Target, a DUF1569 domain-containing protein from Seonamhaeicola: MKSLFESEALEEVLLRINKLKSSSKPKWGSMNASQMVKHCHGPIEVAMGTKQLDANIGFMKKLVFRLFKSALYNDRSYKQGIPTAPEYVVRDTPVFKTEKDQLITLVKAFNGLKDKKEWNTHPLFGKLTAEQWAKSQYKHLDHHLRQFGV

Starting antibody Fv: VH: EVQLVESGAEVKKPGASVKVSCKASGYNVTTSFMHWVRQAPGQRLEWMGWILFKNGITKYSQKFQDRVTITRDTSASTAYMELSSLRSEDTAIYYCARARYIIYFDGLGSIILILDYWGQGTLVTVSS VL: QSALTQPASVSGSPGQSITISCTGTSSEVRNLEDLSWFQQHPGKAPKLMLYDVSKRASGVSSRFSGSKSGNTASLTISGLQAEDEADYYCSSYAKETAQVFGGGTKLTVL

Structure prediction before any mutation:
Amino acid sequence: MKSLFESEALEEVLLRINKLKSSSKPKWGSMNASQMVKHCHGPIEVAMGTKQLDANIGFMKKLVFRLFKSALYNDRSYKQGIPTAPEYVVRDTPVFKTEKDQLITLVKAFNGLKDKKEWNTHPLFGKLTAEQWAKSQYKHLDHHLRQFGV
Amino acid sequence: EVQLVESGAEVKKPGASVKVSCKASGYNVTTSFMHWVRQAPGQRLEWMGWILFKNGITKYSQKFQDRVTITRDTSASTAYMELSSLRSEDTAIYYCARARYIIYFDGLGSIILILDYWGQGTLVTVSS
Amino acid sequence: QSALTQPASVSGSPGQSITISCTGTSSEVRNLEDLSWFQQHPGKAPKLMLYDVSKRASGVSSRFSGSKSGNTASLTISGLQAEDEADYYCSSYAKETAQVFGGGTKLTVL
């Protein structure tokens, strides 16, 4: 899995984001382009510590998230037939240009953290290394960019 | 094909213990949970506890925590439930049930847990 | 006394539709998290019919549907058939207890 700390991966992702149009159509799922771009803020904000997730989900569910921690950063693509969780689906109609500009800002800000030594624990999946965080960000962005044909 | 096969019916005296086995087939048990649920005659289903095969972590119902022990043998794909200090009110059918989970996984996630496959049930009769 | 409340019995005639309710009464189950429905015929293990409120398990007829409004979930069986006569249980995930089962509803087909 490519890492969002790598210059080539950053440049690739930014070029692919810039190819998105508000009229871009998804190959799967029900999100429009504006909703997908807004949705992609969340995982980056969690990694940077500016977004909190509700971790009060019970011991059994916490164990399940921990069992699947490697799915965040391994080479296996996310399955296209598994929908985005209903609570993370953006149902409003966000302003495409605003949300795209913010996504670009977040991606660049995250890349700027490549020398950060201490990372917060993921609220659901547990402790991640810097490299695991960076791979997880690339994996999530790549999934949604492919969803929209870019 | 997923299948859960439990051990045969048992008759016990008050104060004894019983150990029920549940052999799983048709899937990889390692990252799965096994629940134990009992049903006394004419009564509702009652959750007793679960075990995670990978590492043997358990959780027990508060009602049963002092008398129940759930174990597993991952190489045999088998879970066990042992209930001690039996009383007549412990007469019930004891089921194992696999917990399947559906992960809405997208870097942010939620999980839905379901009990999708059940053993045939093991009747335990406690009488003097 | 179960924190998931169901009617003790429901009856209907072949071809009719019936609804079985399940109401969460405690703070742990009031939201009906991961609500499932099970069918149990006499002498048989429970069979999963619906999960996540309204999603049908594999091989379950489209005559079975589910919904939720507030703290109450409903199982609806349309085109009632003799083989639908069984006990029906709702179940919810609870953070402390893992699983809570309703008291069950006996469906009689007259």

The starting Fv covered a hydrophobic helical stretch of the target, from Phe59 to Phe68, with Lys61 projecting from it. CDR-H3 reached further, to His39, His140, His144 and the segment from Pro83 to Tyr88. Antibody residues are marked VH or VL and numbered sequentially along each chain, and unmarked residues belong to the target. All structures and binding changes described here are computational predictions, not observations. Each design was built on and compared with the baseline, the best design up to that point.

The first design combined VH Asp106Glu and VH Ile111Val. The aspartate had hydrogen-bonded to His39, Thr84, His140 and His144, while the isoleucine lay against Val64 and Phe65. Predicted binding was unchanged. Valine kept its predecessor's contacts, but glutamate merely rested on His144. The contacts do not explain why losing the hydrogen bonds cost nothing.

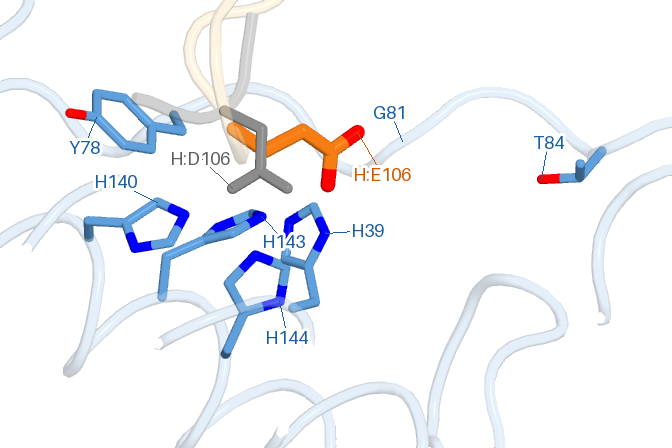
VH Asp106Glu near His39, Thr84, His140 and His144, with the old side chain gray, the new one orange and target residues blue. Only one of the repeated predictions is pictured each time, with dashes for its possible hydrogen bonds; the description keeps to bonds found in a majority of the models.

VH Leu108Ala shortened a residue touching Leu53 and Tyr88, and VL Lys95Ile replaced one lying along Asn56, Ile57 and Gly58. The design ranked level with the baseline. Alanine only grazed the target, and isoleucine retained Asn56 and Gly58, so neither original side chain seemed essential in this setting.

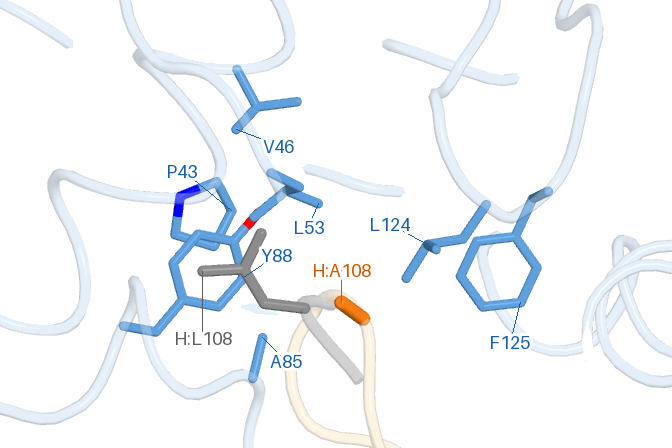
VH Leu108Ala near Leu53, Tyr88 and Phe125.

Next came VH Trp50Val and VH Leu113Met. The tryptophan had covered Phe59, Met60 and Leu63, and the leucine had touched Met60 and Lys61. No change in binding was predicted. Methionine preserved both of leucine's contacts. Valine hardly reached the target, but VH Leu52 and VH Lys59 picked up Leu63 and Phe59, perhaps compensating.

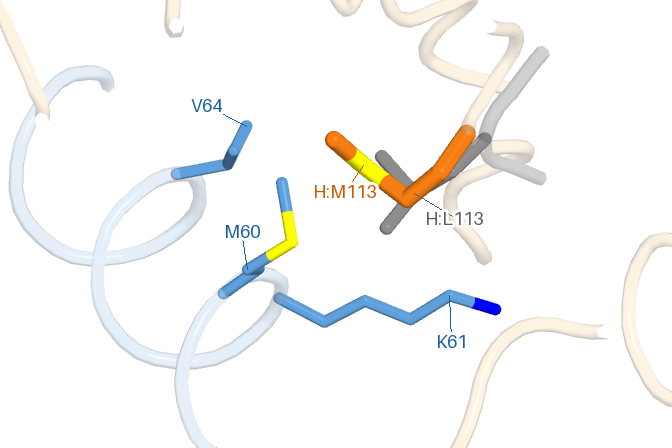
VH Leu113Met beside Met60, Lys61 and Val64.

VH Tyr101Phe and VH Ile103Val trimmed two residues that contacted Phe68, the tyrosine also touching Val64. The ranking held steady. Phenylalanine now met Met60 and Val64, and valine stayed on Phe68, suggesting that this surface accepted different nonpolar shapes. VH Leu113 lost its contact with Lys61 at no evident cost.

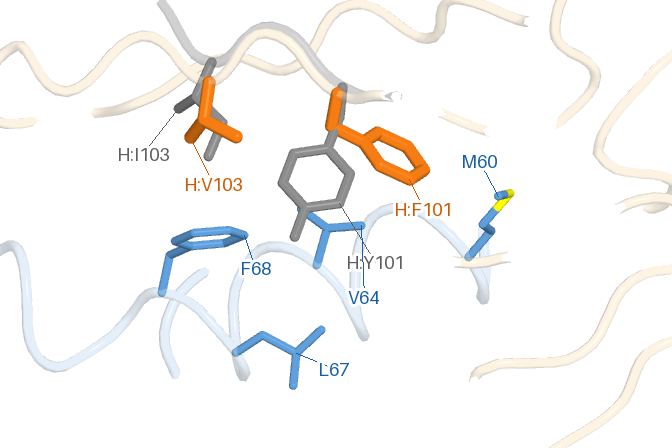
VH Tyr101Phe and VH Ile103Val near Met60, Val64 and Phe68.

VH Asp106Glu, at the histidine cluster, was then paired with VH Ser110Asp, where serine had brushed Phe65 and Ala85. Predicted binding stayed the same. This time glutamate hydrogen-bonded to His39 and His144, while the new aspartate found no stable partner. Either acid appeared acceptable at VH 106.

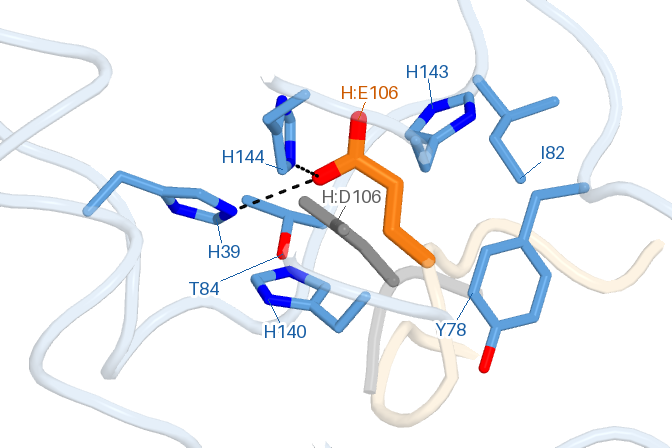
VH Asp106Glu among His39, His140, His143 and His144.

VH Gly109Pro and VH Ser110Arg changed neighbors that had only skimmed Phe65 and, for the serine, Ala85. Predicted binding improved, and this design became the baseline. Proline nestled against Phe65, Leu124 and Phe125, while arginine touched Ala85 and formed a salt bridge with Glu87. VH Asp106 also gained a backbone hydrogen bond to Pro83. Filling a hydrophobic recess, stiffening the loop and pairing charges could each have helped, but their shares could not be separated.

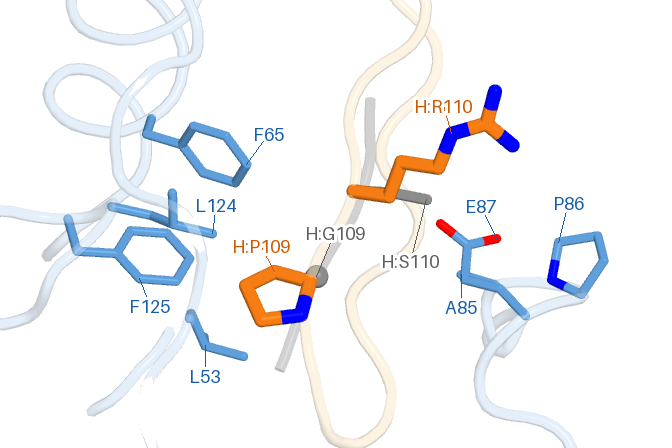
VH Gly109Pro and VH Ser110Arg near Phe65, Glu87, Leu124 and Phe125.

VH Thr31Val altered a residue at the fringe of Leu67, and VH Ile103Met one resting on Phe68. The design ranked neither better nor worse. Valine made no lasting contact and methionine kept Phe68, further evidence that VH 103 tolerated varied aliphatic side chains.

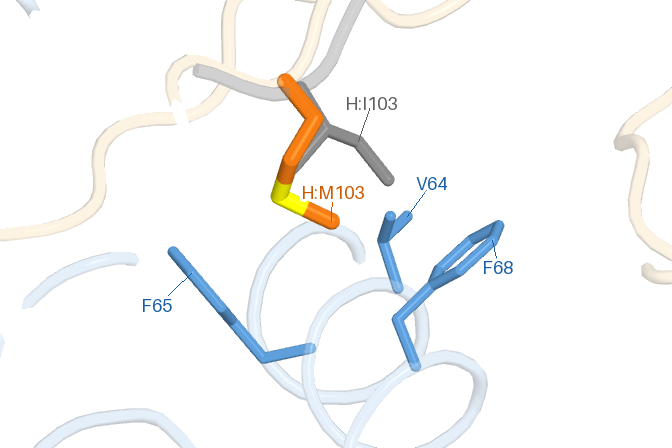
VH Ile103Met beside Val64, Phe65 and Phe68.

In the next design, VH Ile111Leu changed the residue on Val64 and Phe65, and VH Leu113Gly removed the side chain on Met60 and Lys61. The result was expected to be a weaker binder. The new leucine retained the isoleucine's contacts, including a backbone hydrogen bond to Lys61, whereas glycine lost touch with the target. The vacated space was a plausible cause, though the mutations were not tested separately.

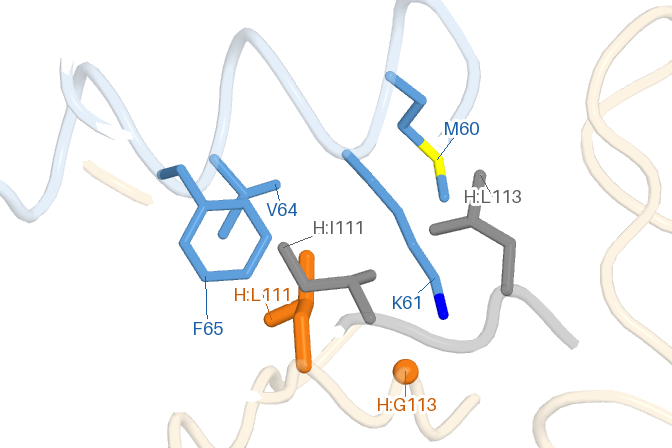
VH Ile111Leu and VH Leu113Gly along Met60, Lys61, Val64 and Phe65.

VH Leu108Arg replaced a leucine that by now sat among Gly42, Pro43, Lys51, Leu53 and Tyr88. With it came VH Leu113Trp, at the contact with Met60 and Lys61. Predicted binding fell sharply. Arginine made only glancing contact with Tyr88, tryptophan kept Met60 alone, and VH Asp106 lost its bonds to Pro83 and Thr84. A positive charge probably suited the largely nonpolar pocket beside Lys51 poorly, and tryptophan may have been too bulky.

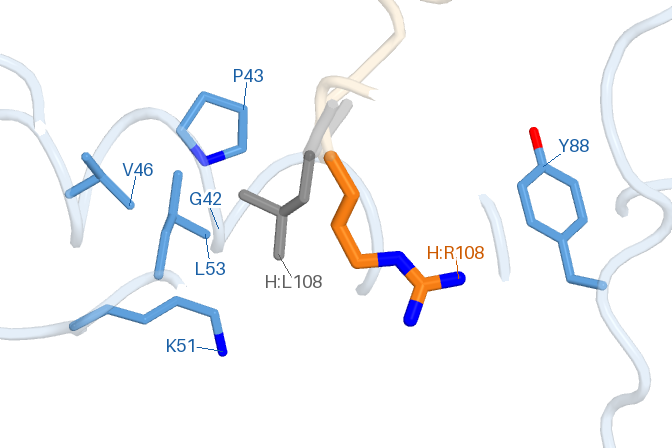
VH Leu108Arg near Pro43, Lys51, Leu53 and Tyr88.

VH Phe33Met exchanged a ring spanning Met60, Leu63 and Val64, while VH Leu113Gln made a neighbor of Met60 and Lys61 polar. This design ranked far worse. Methionine missed Val64, glutamine missed Lys61, and VH His35 came away from Met60. Together the mutations probably thinned the nonpolar cover over the helix.

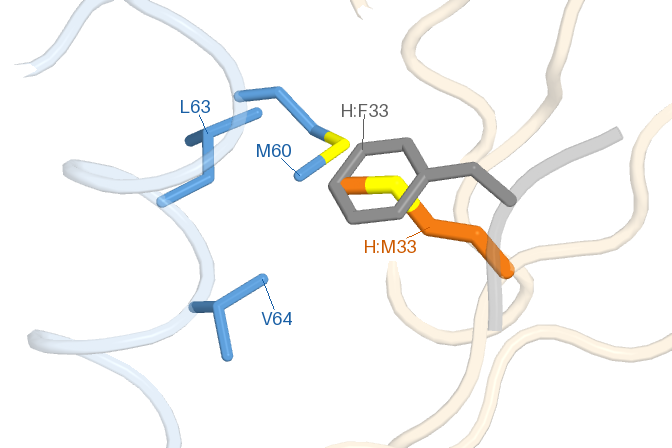
VH Phe33Met against Met60, Leu63 and Val64.

VL Asp34Glu lengthened a salt-bridge partner of Lys61. VL Tyr93Thr replaced a ring that lay against Ile57 and Lys61 and hydrogen-bonded to the Ile57 backbone. A much weaker binder was predicted. Glutamate kept the salt bridge, but threonine did not reach the target, and several VH contacts with the helix disappeared. Losing the tyrosine was the likelier cause, although the pose also shifted.

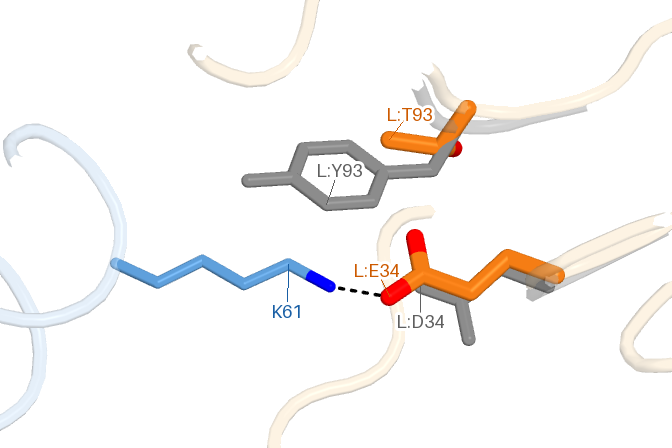
VL Tyr93Thr and VL Asp34Glu near Lys61, with the old binder laid onto the new pose.

VH Pro109Tyr enlarged the residue against Phe65, Leu124 and Phe125, and VL Asp34Ser removed a charge paired with Lys61. Predicted binding was greatly reduced. Tyrosine added Leu53 and His122 to proline's contacts, but serine formed no salt bridge and VH Asp106 lost its backbone bond to Pro83. The extra packing apparently could not offset the missing charge, an altered loop shape, or both.

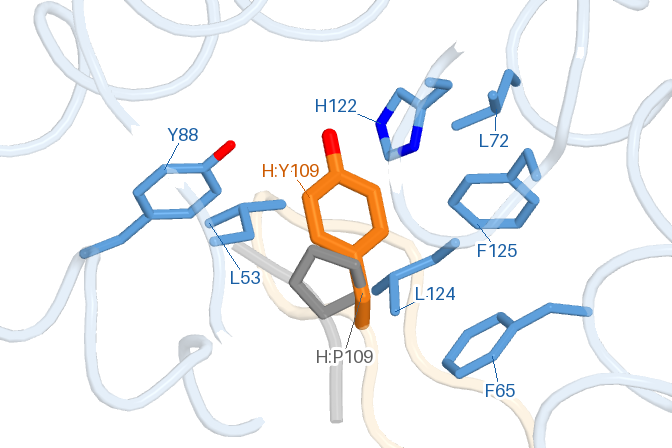
VH Pro109Tyr among Leu53, Phe65, His122, Leu124 and Phe125.

VH Ile103Leu, on Phe68, was combined with VH Phe105Ile. The phenylalanine had touched Phe68, Ala71, Leu72, Tyr78 and Phe125, and its backbone had bonded to Pro83. The design ranked worse. Leucine added Phe65, but isoleucine kept only Tyr78, and VH Asp106 lost its bonds to Pro83 and Thr84. Branching close to the backbone at VH 105 may have disturbed the loop.

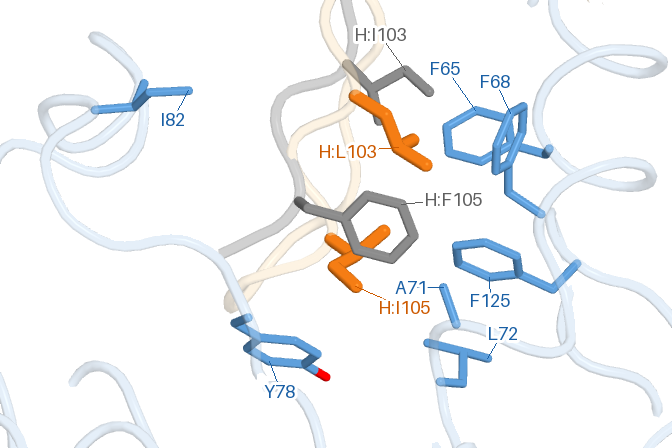
VH Phe105Ile and VH Ile103Leu near Phe65, Phe68, Tyr78 and Phe125.

VH Tyr104Trp enlarged a ring lying along Pro83 to Pro86, and VH Leu113Tyr put a ring where leucine had met Met60 and Lys61. Predicted binding was reduced. Tryptophan touched Ile82 and Ala85 and hydrogen-bonded to the Pro83 backbone, but gave up Thr84 and Pro86. Tyrosine reached only Met60. Either larger residue may have fitted less well.

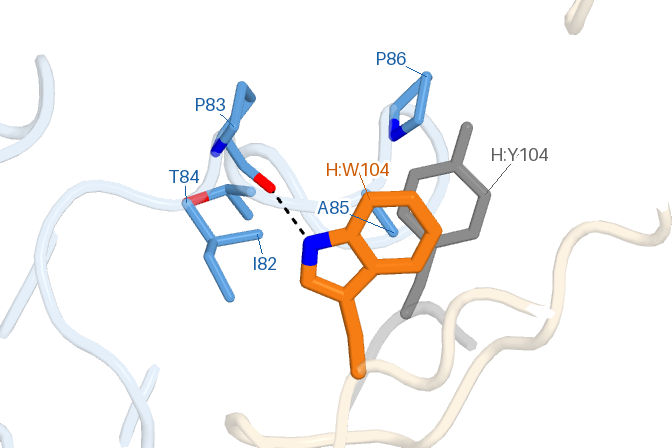
VH Tyr104Trp beside Ile82, Pro83, Ala85 and Pro86.

VH Phe105Leu replaced the ring between Phe68, Tyr78 and Phe125, while VH Arg110Lys changed the partner of Ala85 and Glu87. The design was expected to be a stronger binder and became the baseline. Lysine kept the salt bridge and also packed against Glu87. Leucine touched only Phe125, so the contacts do not readily explain the gain. Unlike the design with isoleucine there, this one preserved the bonds from VH Asp106 to Pro83 and Thr84, hinting that loop shape mattered more than the ring.

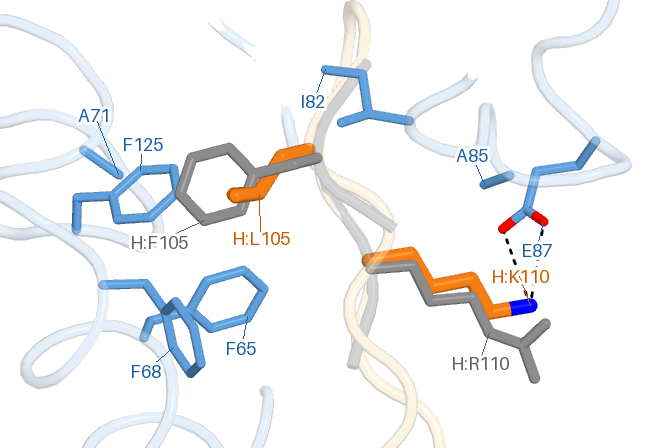
VH Phe105Leu and VH Arg110Lys near Phe68, Ala85, Glu87 and Phe125.

VH Leu108Ile and VH Ile111Leu swapped isomers, respectively in the pocket between Pro43 and Tyr88 and against Lys61, Val64 and Phe65. The ranking was far worse. The new leucine preserved the old contacts. The new isoleucine gained a backbone hydrogen bond to Tyr88 but left Gly42 and Pro43, and VH Asp106 lost its backbone bond to Pro83. Altered branching may have displaced the loop, and leucine at VH 111 had now appeared in two lower-ranked designs.

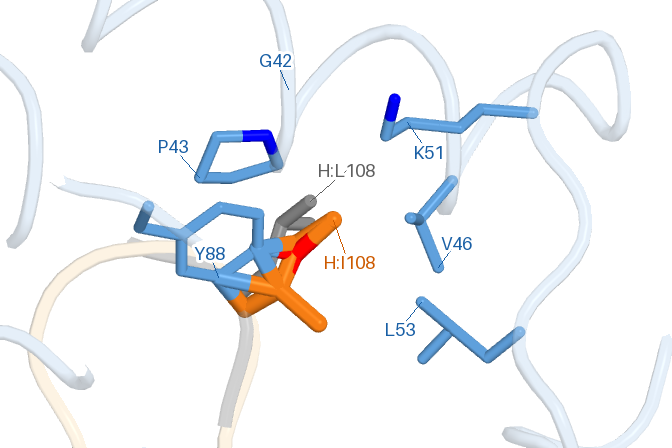
VH Leu108Ile near Gly42, Pro43, Leu53 and Tyr88.

VH Leu113Gln, at Met60 and Lys61, was paired with VL Lys95Met, along Asn56 to Gly58. Predicted binding dropped steeply. Methionine reproduced lysine's contacts, while glutamine held only Met60 and VH Asp106 again lost its backbone bond to Pro83. Since VL 95 had tolerated isoleucine and both glutamine designs fared badly, polarity at VH 113 was the more probable cause.

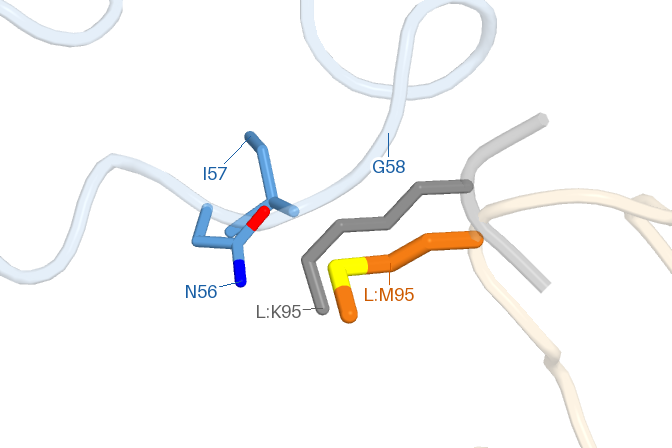
VL Lys95Met along Asn56, Ile57 and Gly58.

The best design overall carried VH Phe105Leu, VH Gly109Pro and VH Ser110Lys. It ranked far better than the starting Fv, and its interface was predicted with confidence.

Final sequence: VH: EVQLVESGAEVKKPGASVKVSCKASGYNVTTSFMHWVRQAPGQRLEWMGWILFKNGITKYSQKFQDRVTITRDTSASTAYMELSSLRSEDTAIYYCARARYIIYLDGLPKIILILDYWGQGTLVTVSS VL: QSALTQPASVSGSPGQSITISCTGTSSEVRNLEDLSWFQQHPGKAPKLMLYDVSKRASGVSSRFSGSKSGNTASLTISGLQAEDEADYYCSSYAKETAQVFGGGTKLTVL

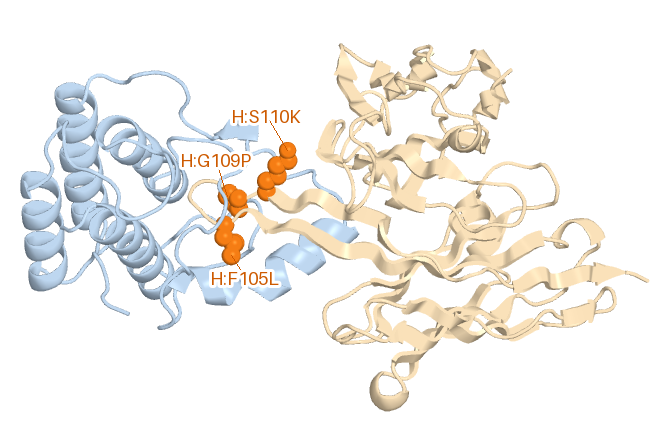
The final complex, with the target pale blue, the antibody pale orange and side chains that differ from the start as orange spheres.

Against this target, the predictions favored a CDR-H3 with proline at VH 109 against Phe65, Leu124 and Phe125, and a positive charge at VH 110 facing Glu87. The best design also had leucine at VH 105 and VH 108, tyrosine at VH 104, and an acid at VH 106 among the histidines. Along the helix, the predictions favored VH Phe33, VH Ile111 and a medium-sized nonpolar residue at VH 113, with VL Tyr93 and the acids at VL 33 and 34 surrounding Lys61.

Because mutations came in pairs, the warnings apply to combinations. Lower-ranked designs included those with glycine, glutamine or an aromatic at VH 113, arginine or isoleucine at VH 108, isoleucine at VH 105, leucine at VH 111, or small polar residues at VL 34 or 93. Added contacts alone did not ensure better predicted binding, and the better-ranked designs kept the CDR-H3 backbone seated against Pro83.